Interviewer: The target is a response regulator from an unclassified Mesorhizobium, possibly just one domain of it: MIEDDLFIAMDVEYMVGECGCVPVGPVSNVEAGLSAVRQNDLDGAVLDVNLGDERVWPVADLLHEQGVPFILATGYSRVEVPERFKECQVLHKPLTEADLFAALDALGLARR

The starting binder is a nanobody, numbered sequentially along its chain: EVQLVESGGGLVQAGGSLRLSCVASGIIVSLNTMAWYRQPPGNERDWVATIRGERLNYADSVKGRFTVSRDNAKNTLYLQMNSLEPEDTATYYCWDLTKFIWGQGTLVTVSS

Structure prediction before any mutation:
Amino acid sequence: MIEDDLFIAMDVEYMVGECGCVPVGPVSNVEAGLSAVRQNDLDGAVLDVNLGDERVWPVADLLHEQGVPFILATGYSRVEVPERFKECQVLHKPLTEADLFAALDALGLARR
Amino acid sequence: EVQLVESGGGLVQAGGSLRLSCVASGIIVSLNTMAWYRQPPGNERDWVATIRGERLNYADSVKGRFTVSRDNAKNTLYLQMNSLEPEDTATYYCWDLTKFIWGQGTLVTVSS
């Protein structure tokens, strides 16, 4: 089984482990997120739009520059997503395992 | 710059088969995570299938009927669609998950 390193910027590490991915994180702020992305060779990411009091966009920009695919999670409509990420897959919280696994499948990541 | 060009769409009877092509320039299809999406008339784009290295992931609605493949020499991604149903009617798009690049789409119409 090939395992994928999945950066997580939200509280889903249990679900990520259940899909057969290796969680990197979770992190709860932009500075920690940028550090994690720079220090790891990531295959994908799951990002909460809000990291504490901050928006995830600087972390998303770095992932995009590195060619790392990611999905976004939000409690609100996609209207708050910047145009440059308009085509990114967005999941609405609260996440189910089924929704998360389907999203990871679409990213081409490992699952159980 | 990166361009994706879909072709092979057309009108086909239910139960029939069709093969779509996506010719890429500016990227190497075998090194990138590539996907097929479709947009039924009046609806949002839905994920169809993803290829990452040797891993193939399919949406439940197309498993066993659709196959993704690629020809590395031609830098081309394929979608073989068998046992087509009217519900498969859509514009089909090739997608590069890391560059957020869509092609122009190719229309598939499945008549009953």

What is the site like?

Designer: It combines the target's helical H64 and L104 to L107, strand residues F70 and I71, and loop residues including D4, D43, P69, E87 to Q89 and G108. The starting nanobody cannot be placed on the target with confidence. All structures and outcomes here are computed, not measured in an assay.

Interviewer: With the start as the reference, take T50Y, R52I and R55I in the binder's CDR2, where no contacts can be assigned yet. True or false: this variant is predicted to bind less well.

Designer: True. Its placement stays uncertain too, so contacts cannot explain the loss.

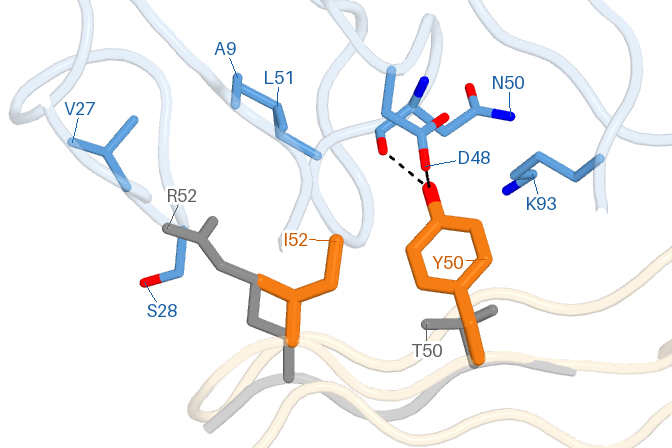
R52I and T50Y, with the old binder laid onto the new pose near target D48, N50 and L51; old side chains are gray, new ones orange and target residues blue. These views use one predicted model apiece and draw its polar contacts as dashes; the description keeps to bonds found in a majority of the models.

Interviewer: N32K changes a CDR1 residue, also without assignable contacts. Is that a predicted gain, loss or neutral?

Designer: A gain, and it becomes the reference. The binder now settles into a pose, though K32 makes no lasting contact, so its effect may be indirect.

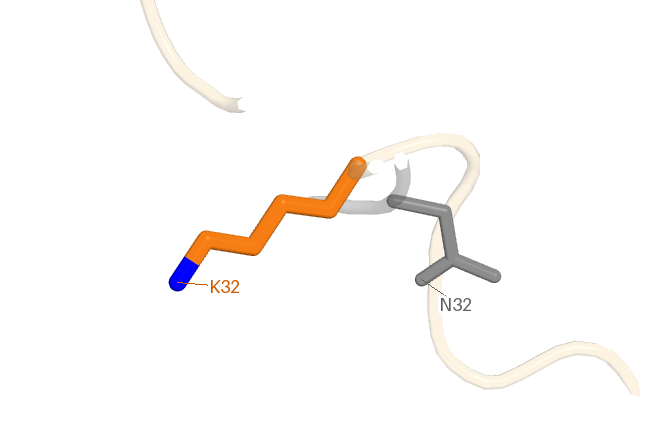
N32K, with no target residue close enough to draw.

Interviewer: Next are L97F, T98I and F100L in CDR3. L97 rests on target P69 and L107. T98 meets G67 and P69, with a backbone hydrogen bond to H64. F100 lies against H64, F70, F85 and C88. What affinity change is expected?

Designer: A large increase, making this the reference. F97 adds target A106, I98 keeps the H64 bond and G67, and L100 keeps H64, F85 and C88. Binder Y37, W95 and W102 gain contacts along target E87 to Q89, while R52 leaves L109. The loop probably seats better on this largely nonpolar surface, but no single substitution can take the credit.

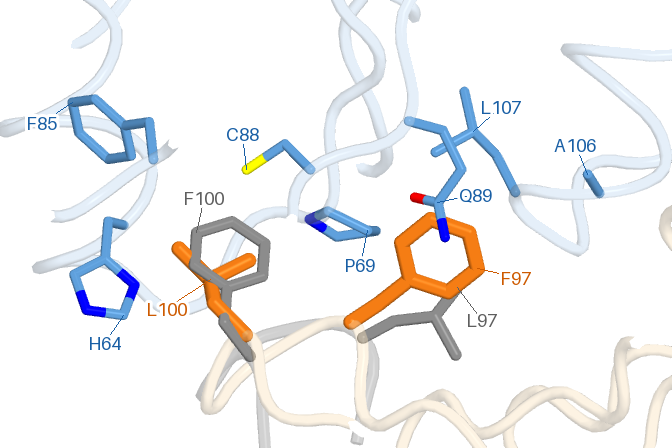
F100L and L97F, with target H64, P69, F85, C88, A106 and L107.

Interviewer: What's the likely effect of L100W, replacing the leucine against target H64, F85 and C88?

Designer: Likely a large loss in binding, with no dependable pose. Phenylalanine fitted here earlier, so tryptophan's extra bulk is a more plausible cause than its aromatic character.

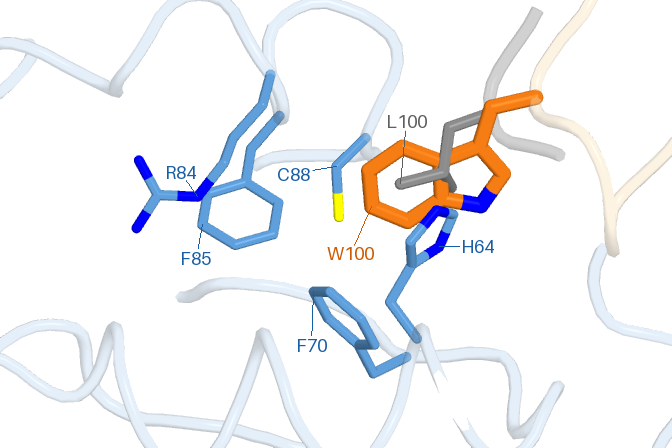
L100W, with target H64, F70, F85 and C88.

Interviewer: In CDR2, N57 hydrogen-bonds to the target backbone at D105 and L109 and touches G108. Is N57K expected to keep, gain or lose binding?

Designer: To lose a great deal, and the pose becomes unreliable. Lysine might seem to suit D105, but it probably cannot reproduce the short amide's backbone bonds.

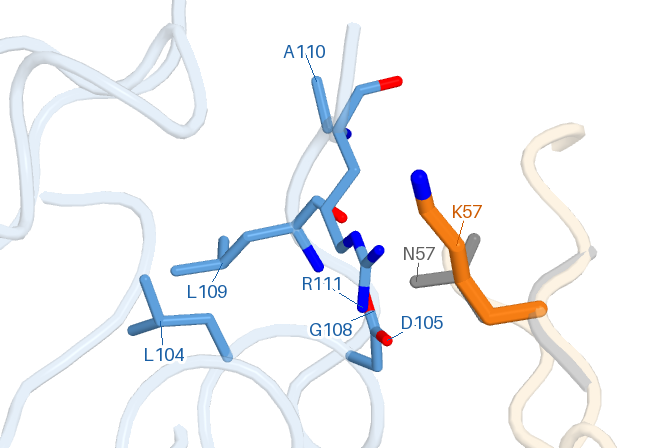
N57K laid onto the earlier pose, near target D105, G108 and L109.

Interviewer: Now T50D, R52T and R55D. Binder T50 bonds to the backbone of target A106. R52 forms salt bridges with D4 and D43 and bonds to the G108 backbone, while R55 pairs with D4 and touches A110. True or false: predicted binding falls.

Designer: True, steeply, and no clear pose survives. Removing positive charges and adding negative ones beside target aspartates probably turns attraction into repulsion.

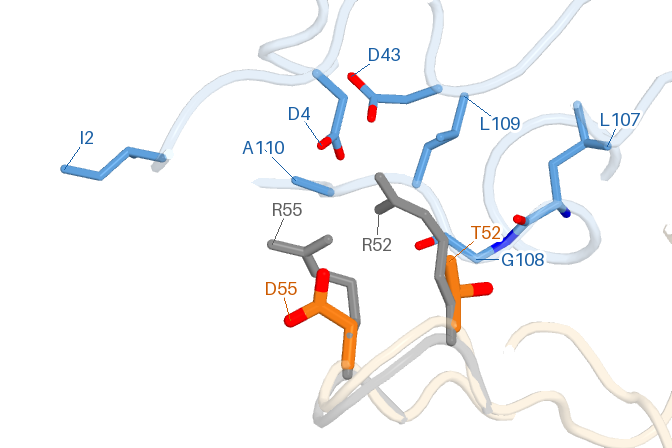
R52T and R55D laid onto the earlier pose, near target D4, D43 and G108.

Interviewer: T50I, R52Y and I98T alter the residues bonded to target A106, the D4 and D43 pair, and H64, respectively. How would you label that prediction?

Designer: A large loss, in a different pose. I50 meets target D61 and L62, Y52 bonds to the L34 and R38 backbone, and T98 grazes E31. These new contacts apparently do not replace the original polar anchors.

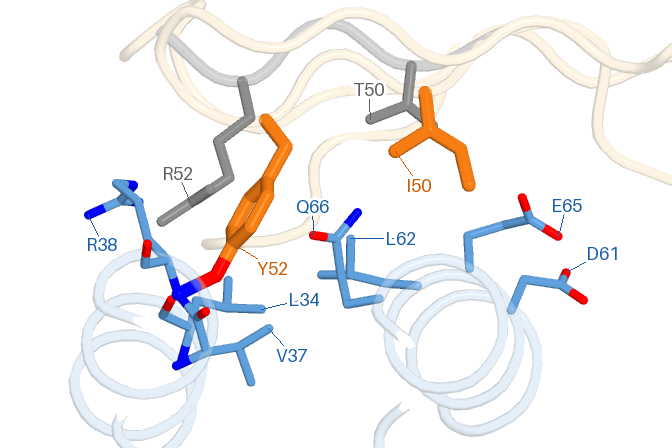
R52Y and T50I, with the old binder laid onto the new pose near target L34, R38, D61 and L62.

Interviewer: Consider T33R, W95H and F97L. T33, in CDR1, touches target P69. W95 covers E87 and C88, and F97 covers P69, A106 and L107. What is the expected change in affinity?

Designer: A decrease. R33 keeps P69 and bonds to the D43 and L107 backbone, but H95 only brushes E87 and L97 retains just L107. Binder I98 loses its H64 bond, Y37 leaves Q89, and N57 sits less closely against D105. Shrinking both aromatics may cost more than the new bonds return.

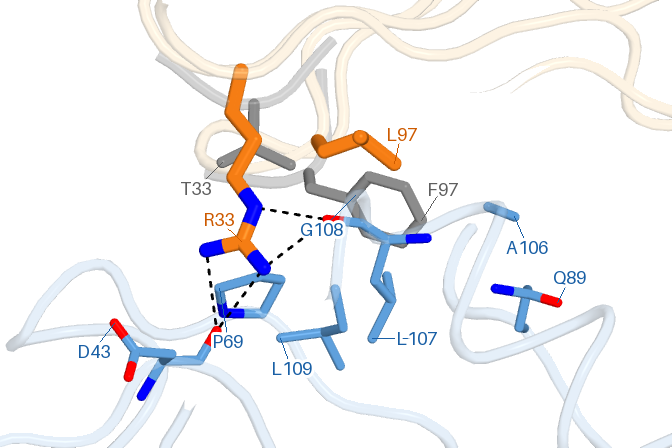
F97L and T33R, with target D43, P69, A106 and L107.

Interviewer: What is L100E likely to do, where leucine meets target H64, F85 and C88?

Designer: Probably weaken binding sharply, leaving the model without a firm placement. A carboxylate is costly to take out of water, and this mostly nonpolar patch seems to offer little compensation.

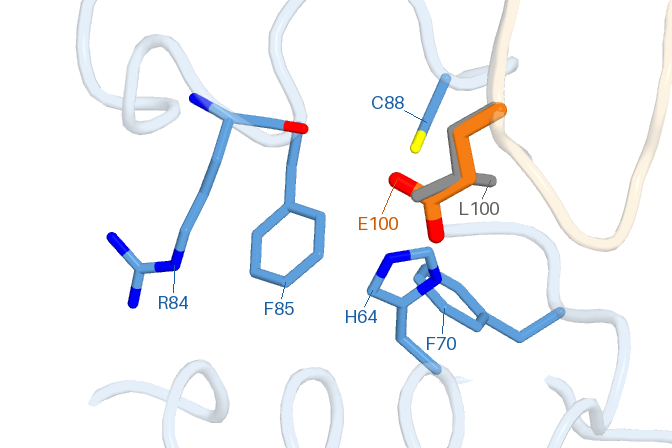
L100E laid onto the earlier pose, near target H64, F70, F85 and C88.

Interviewer: K32R, R52I and R55N change a lysine that skims target G67 and the arginines paired with D4 and D43. Should binding hold, rise or fall?

Designer: It is predicted to fall a long way, with no reliable pose. Losing the salt bridges is the likeliest reason, although K32R is not tested separately.

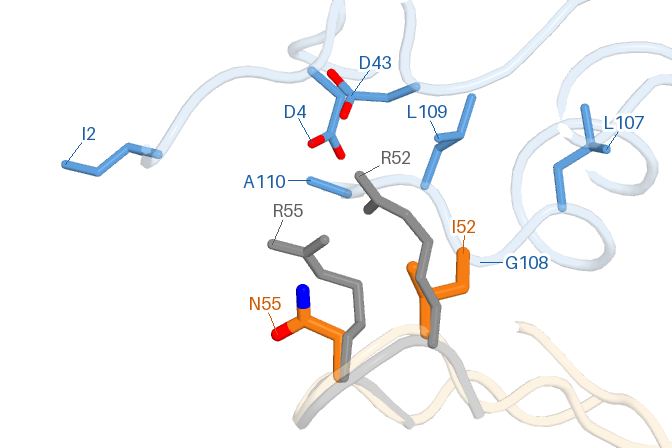
R52I and R55N laid onto the earlier pose, near target D4, D43 and G108.

Interviewer: M34, in CDR1, has no persistent target contact. True or false: M34Q is predicted to bind less well than the reference.

Designer: True, far less well, and the pose is uncertain. Contacts don't explain it. This position usually points into a nanobody's core, so a polar amide may unsettle the loops.

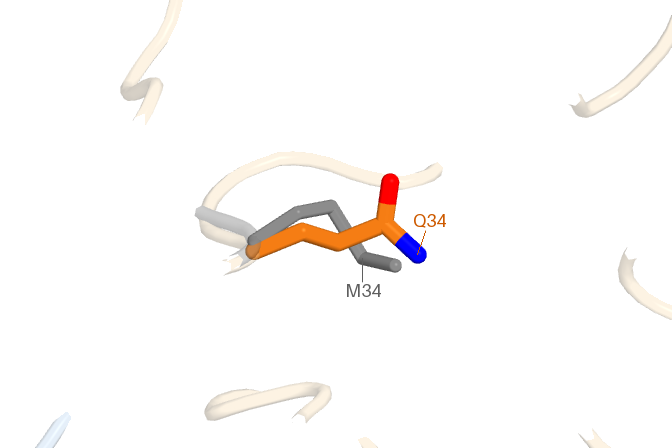
M34Q, with no target residue close enough to draw.

Interviewer: Take R52P, F97W and L100Y. R52 pairs with target D4 and D43, F97 lies over P69, A106 and L107, and L100 meets H64, F85 and C88. Gain, loss or neutral?

Designer: A large predicted loss, without a convincing pose. Proline removes the charge and constrains the backbone, while the larger rings may crowd CDR3. Any of these could be responsible.

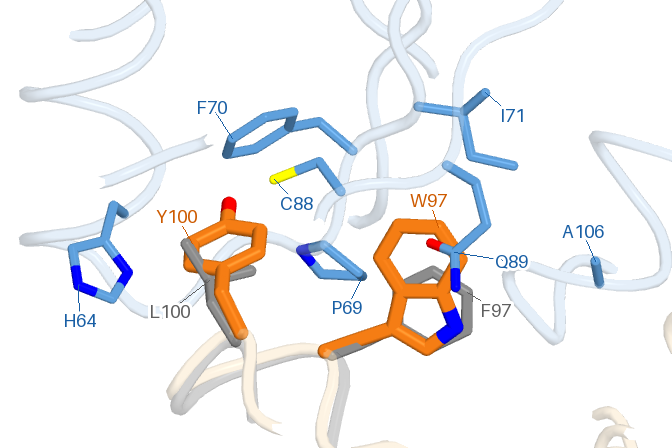
L100Y and F97W laid onto the earlier pose, near target H64, P69, C88 and A106.

Interviewer: What affinity change is expected from T33R alone, replacing the threonine beside target P69?

Designer: A large decrease, with no settled pose. Arginine did find a place alongside W95H and F97L, so perhaps it fits only when those side chains are smaller.

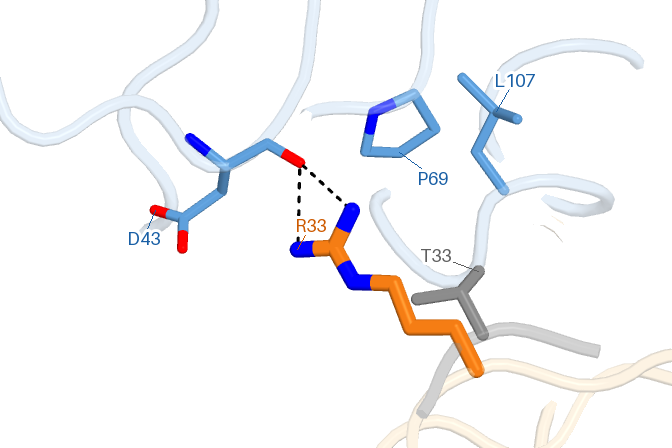
T33R, with target D43, P69 and L107.

Interviewer: V29G in CDR1 comes with G53D and E54D in CDR2. None of the old residues touches the target consistently. What's the likely effect?

Designer: Likely a gain in binding, and this becomes the reference. The new residues make no regular contact either, though binder I98 now reaches target P69. A change in loop shape is possible, but the contacts give no clear explanation.

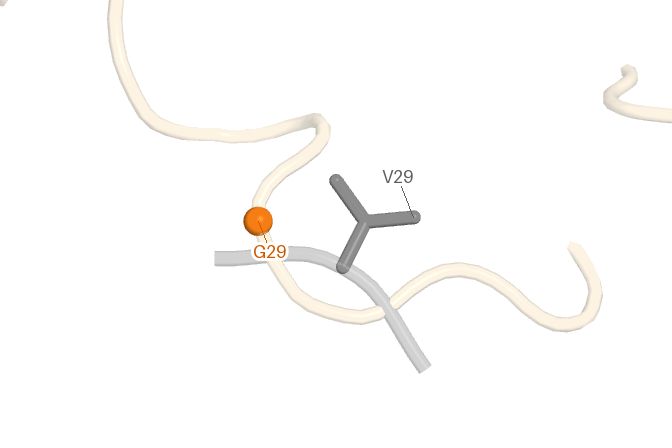
V29G, with no target residue close enough to draw.

Interviewer: Now T33L, N57I and W95N. T33 touches target P69, N57 bonds to the D105 and L109 backbone, and W95 covers E87 and C88. Is binding expected to be kept, gained or lost?

Designer: Some is likely lost. L33 adds L107 and binder F97 reaches Q89, but I57 touches D105 and G108 without hydrogen bonds, and N95 just grazes Q89. Binder T50 leaves G108, and R52 trades its salt bridges for bonds to the D43 and L107 backbone. The extra nonpolar contact apparently cannot offset those losses.

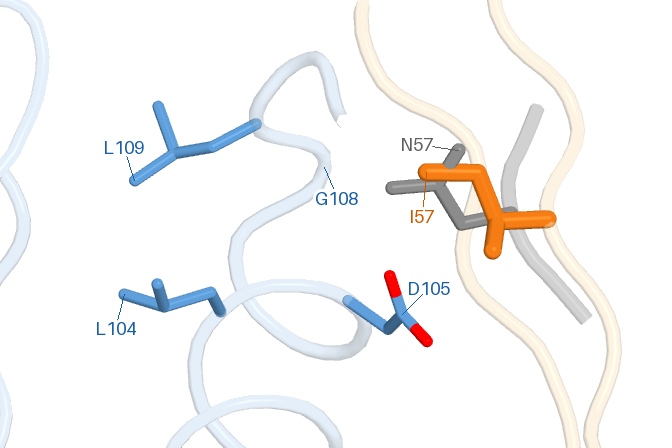
N57I, with target L104, D105, G108 and L109.

Interviewer: T33A, N57G and L100K replace residues facing target P69, the D105 and L109 backbone, and the F85 patch, respectively. True or false: predicted binding drops.

Designer: True, heavily, and the binder has no trustworthy placement. Glycine lacks the bonding amide, alanine offers less surface, and lysine brings charge to a nonpolar patch, so all may contribute.

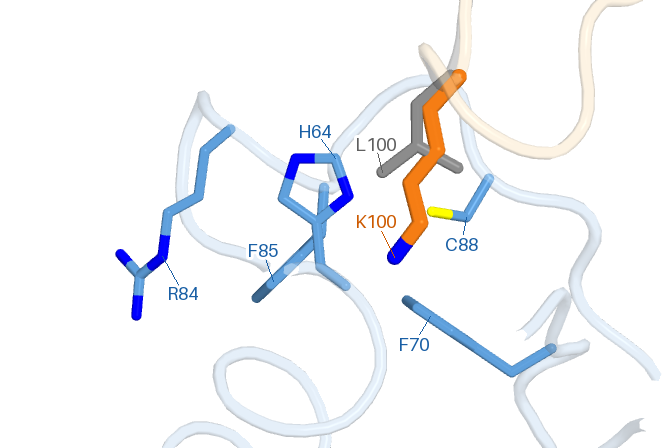
L100K laid onto the earlier pose, near target H64, F70, F85 and C88.

Interviewer: Take T50I, R52K and F97W. T50 bonds to target A106, R52 pairs with D4 and D43, and F97 contacts P69, I71, A106 and L107. Which label does the prediction get?

Designer: Loss, a large one, with the pose unresolved. Keeping a positive charge at 52 is not enough in this combination, though the missing hydroxyl at 50 or added bulk at 97 could equally be the cause.

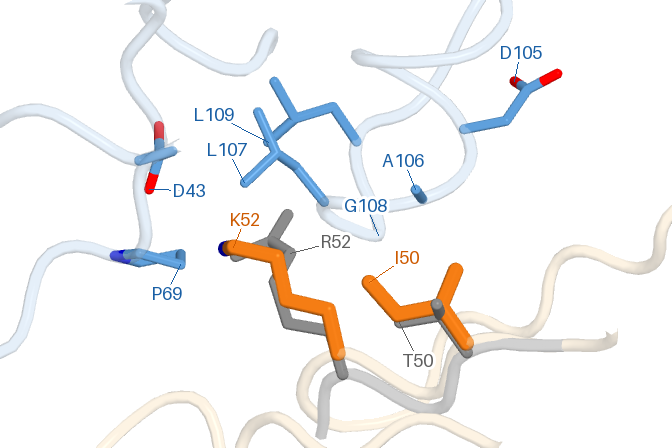
R52K and T50I laid onto the earlier pose, near target D43, A106 and G108.

Interviewer: Which design comes out best overall?

Designer: The one carrying V29G, N32K, G53D, E54D, L97F, T98I and F100L: EVQLVESGGGLVQAGGSLRLSCVASGIIGSLKTMAWYRQPPGNERDWVATIRDDRLNYADSVKGRFTVSRDNAKNTLYLQMNSLEPEDTATYYCWDFIKLIWGQGTLVTVSS

It is predicted to bind far better than the start, with a confidently modelled interface.

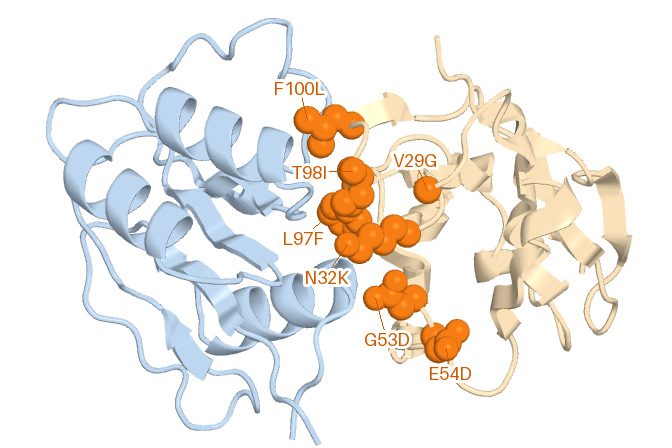
The final complex, with the target pale blue, the binder pale orange and side chains that differ from the start as orange spheres.

Interviewer: So what does this target want from a binder?

Designer: The predictions favor a polar CDR2 beside a hydrophobic CDR3. Binder R52 and R55 supply positive charge for target D4, with R52 also reaching D43, while compact T50 and N57 bond to the backbone around D105 to L109. In CDR3, they favor phenylalanine at 97 over P69, I71, A106 and L107, isoleucine at 98 with its backbone bonded to H64, and a medium-sized nonpolar residue at 100 against F85 and C88. W95 and framework Y37 and W102 cover target E87 to Q89, and W47 rests on D105 and A106.

Single substitutions argue against tryptophan or glutamate at binder position 100, lysine at 57, arginine at 33 and glutamine at 34. Combined substitutions suggest, less directly, that it is best to avoid removing the CDR2 arginines, shrinking W95 or enlarging F97.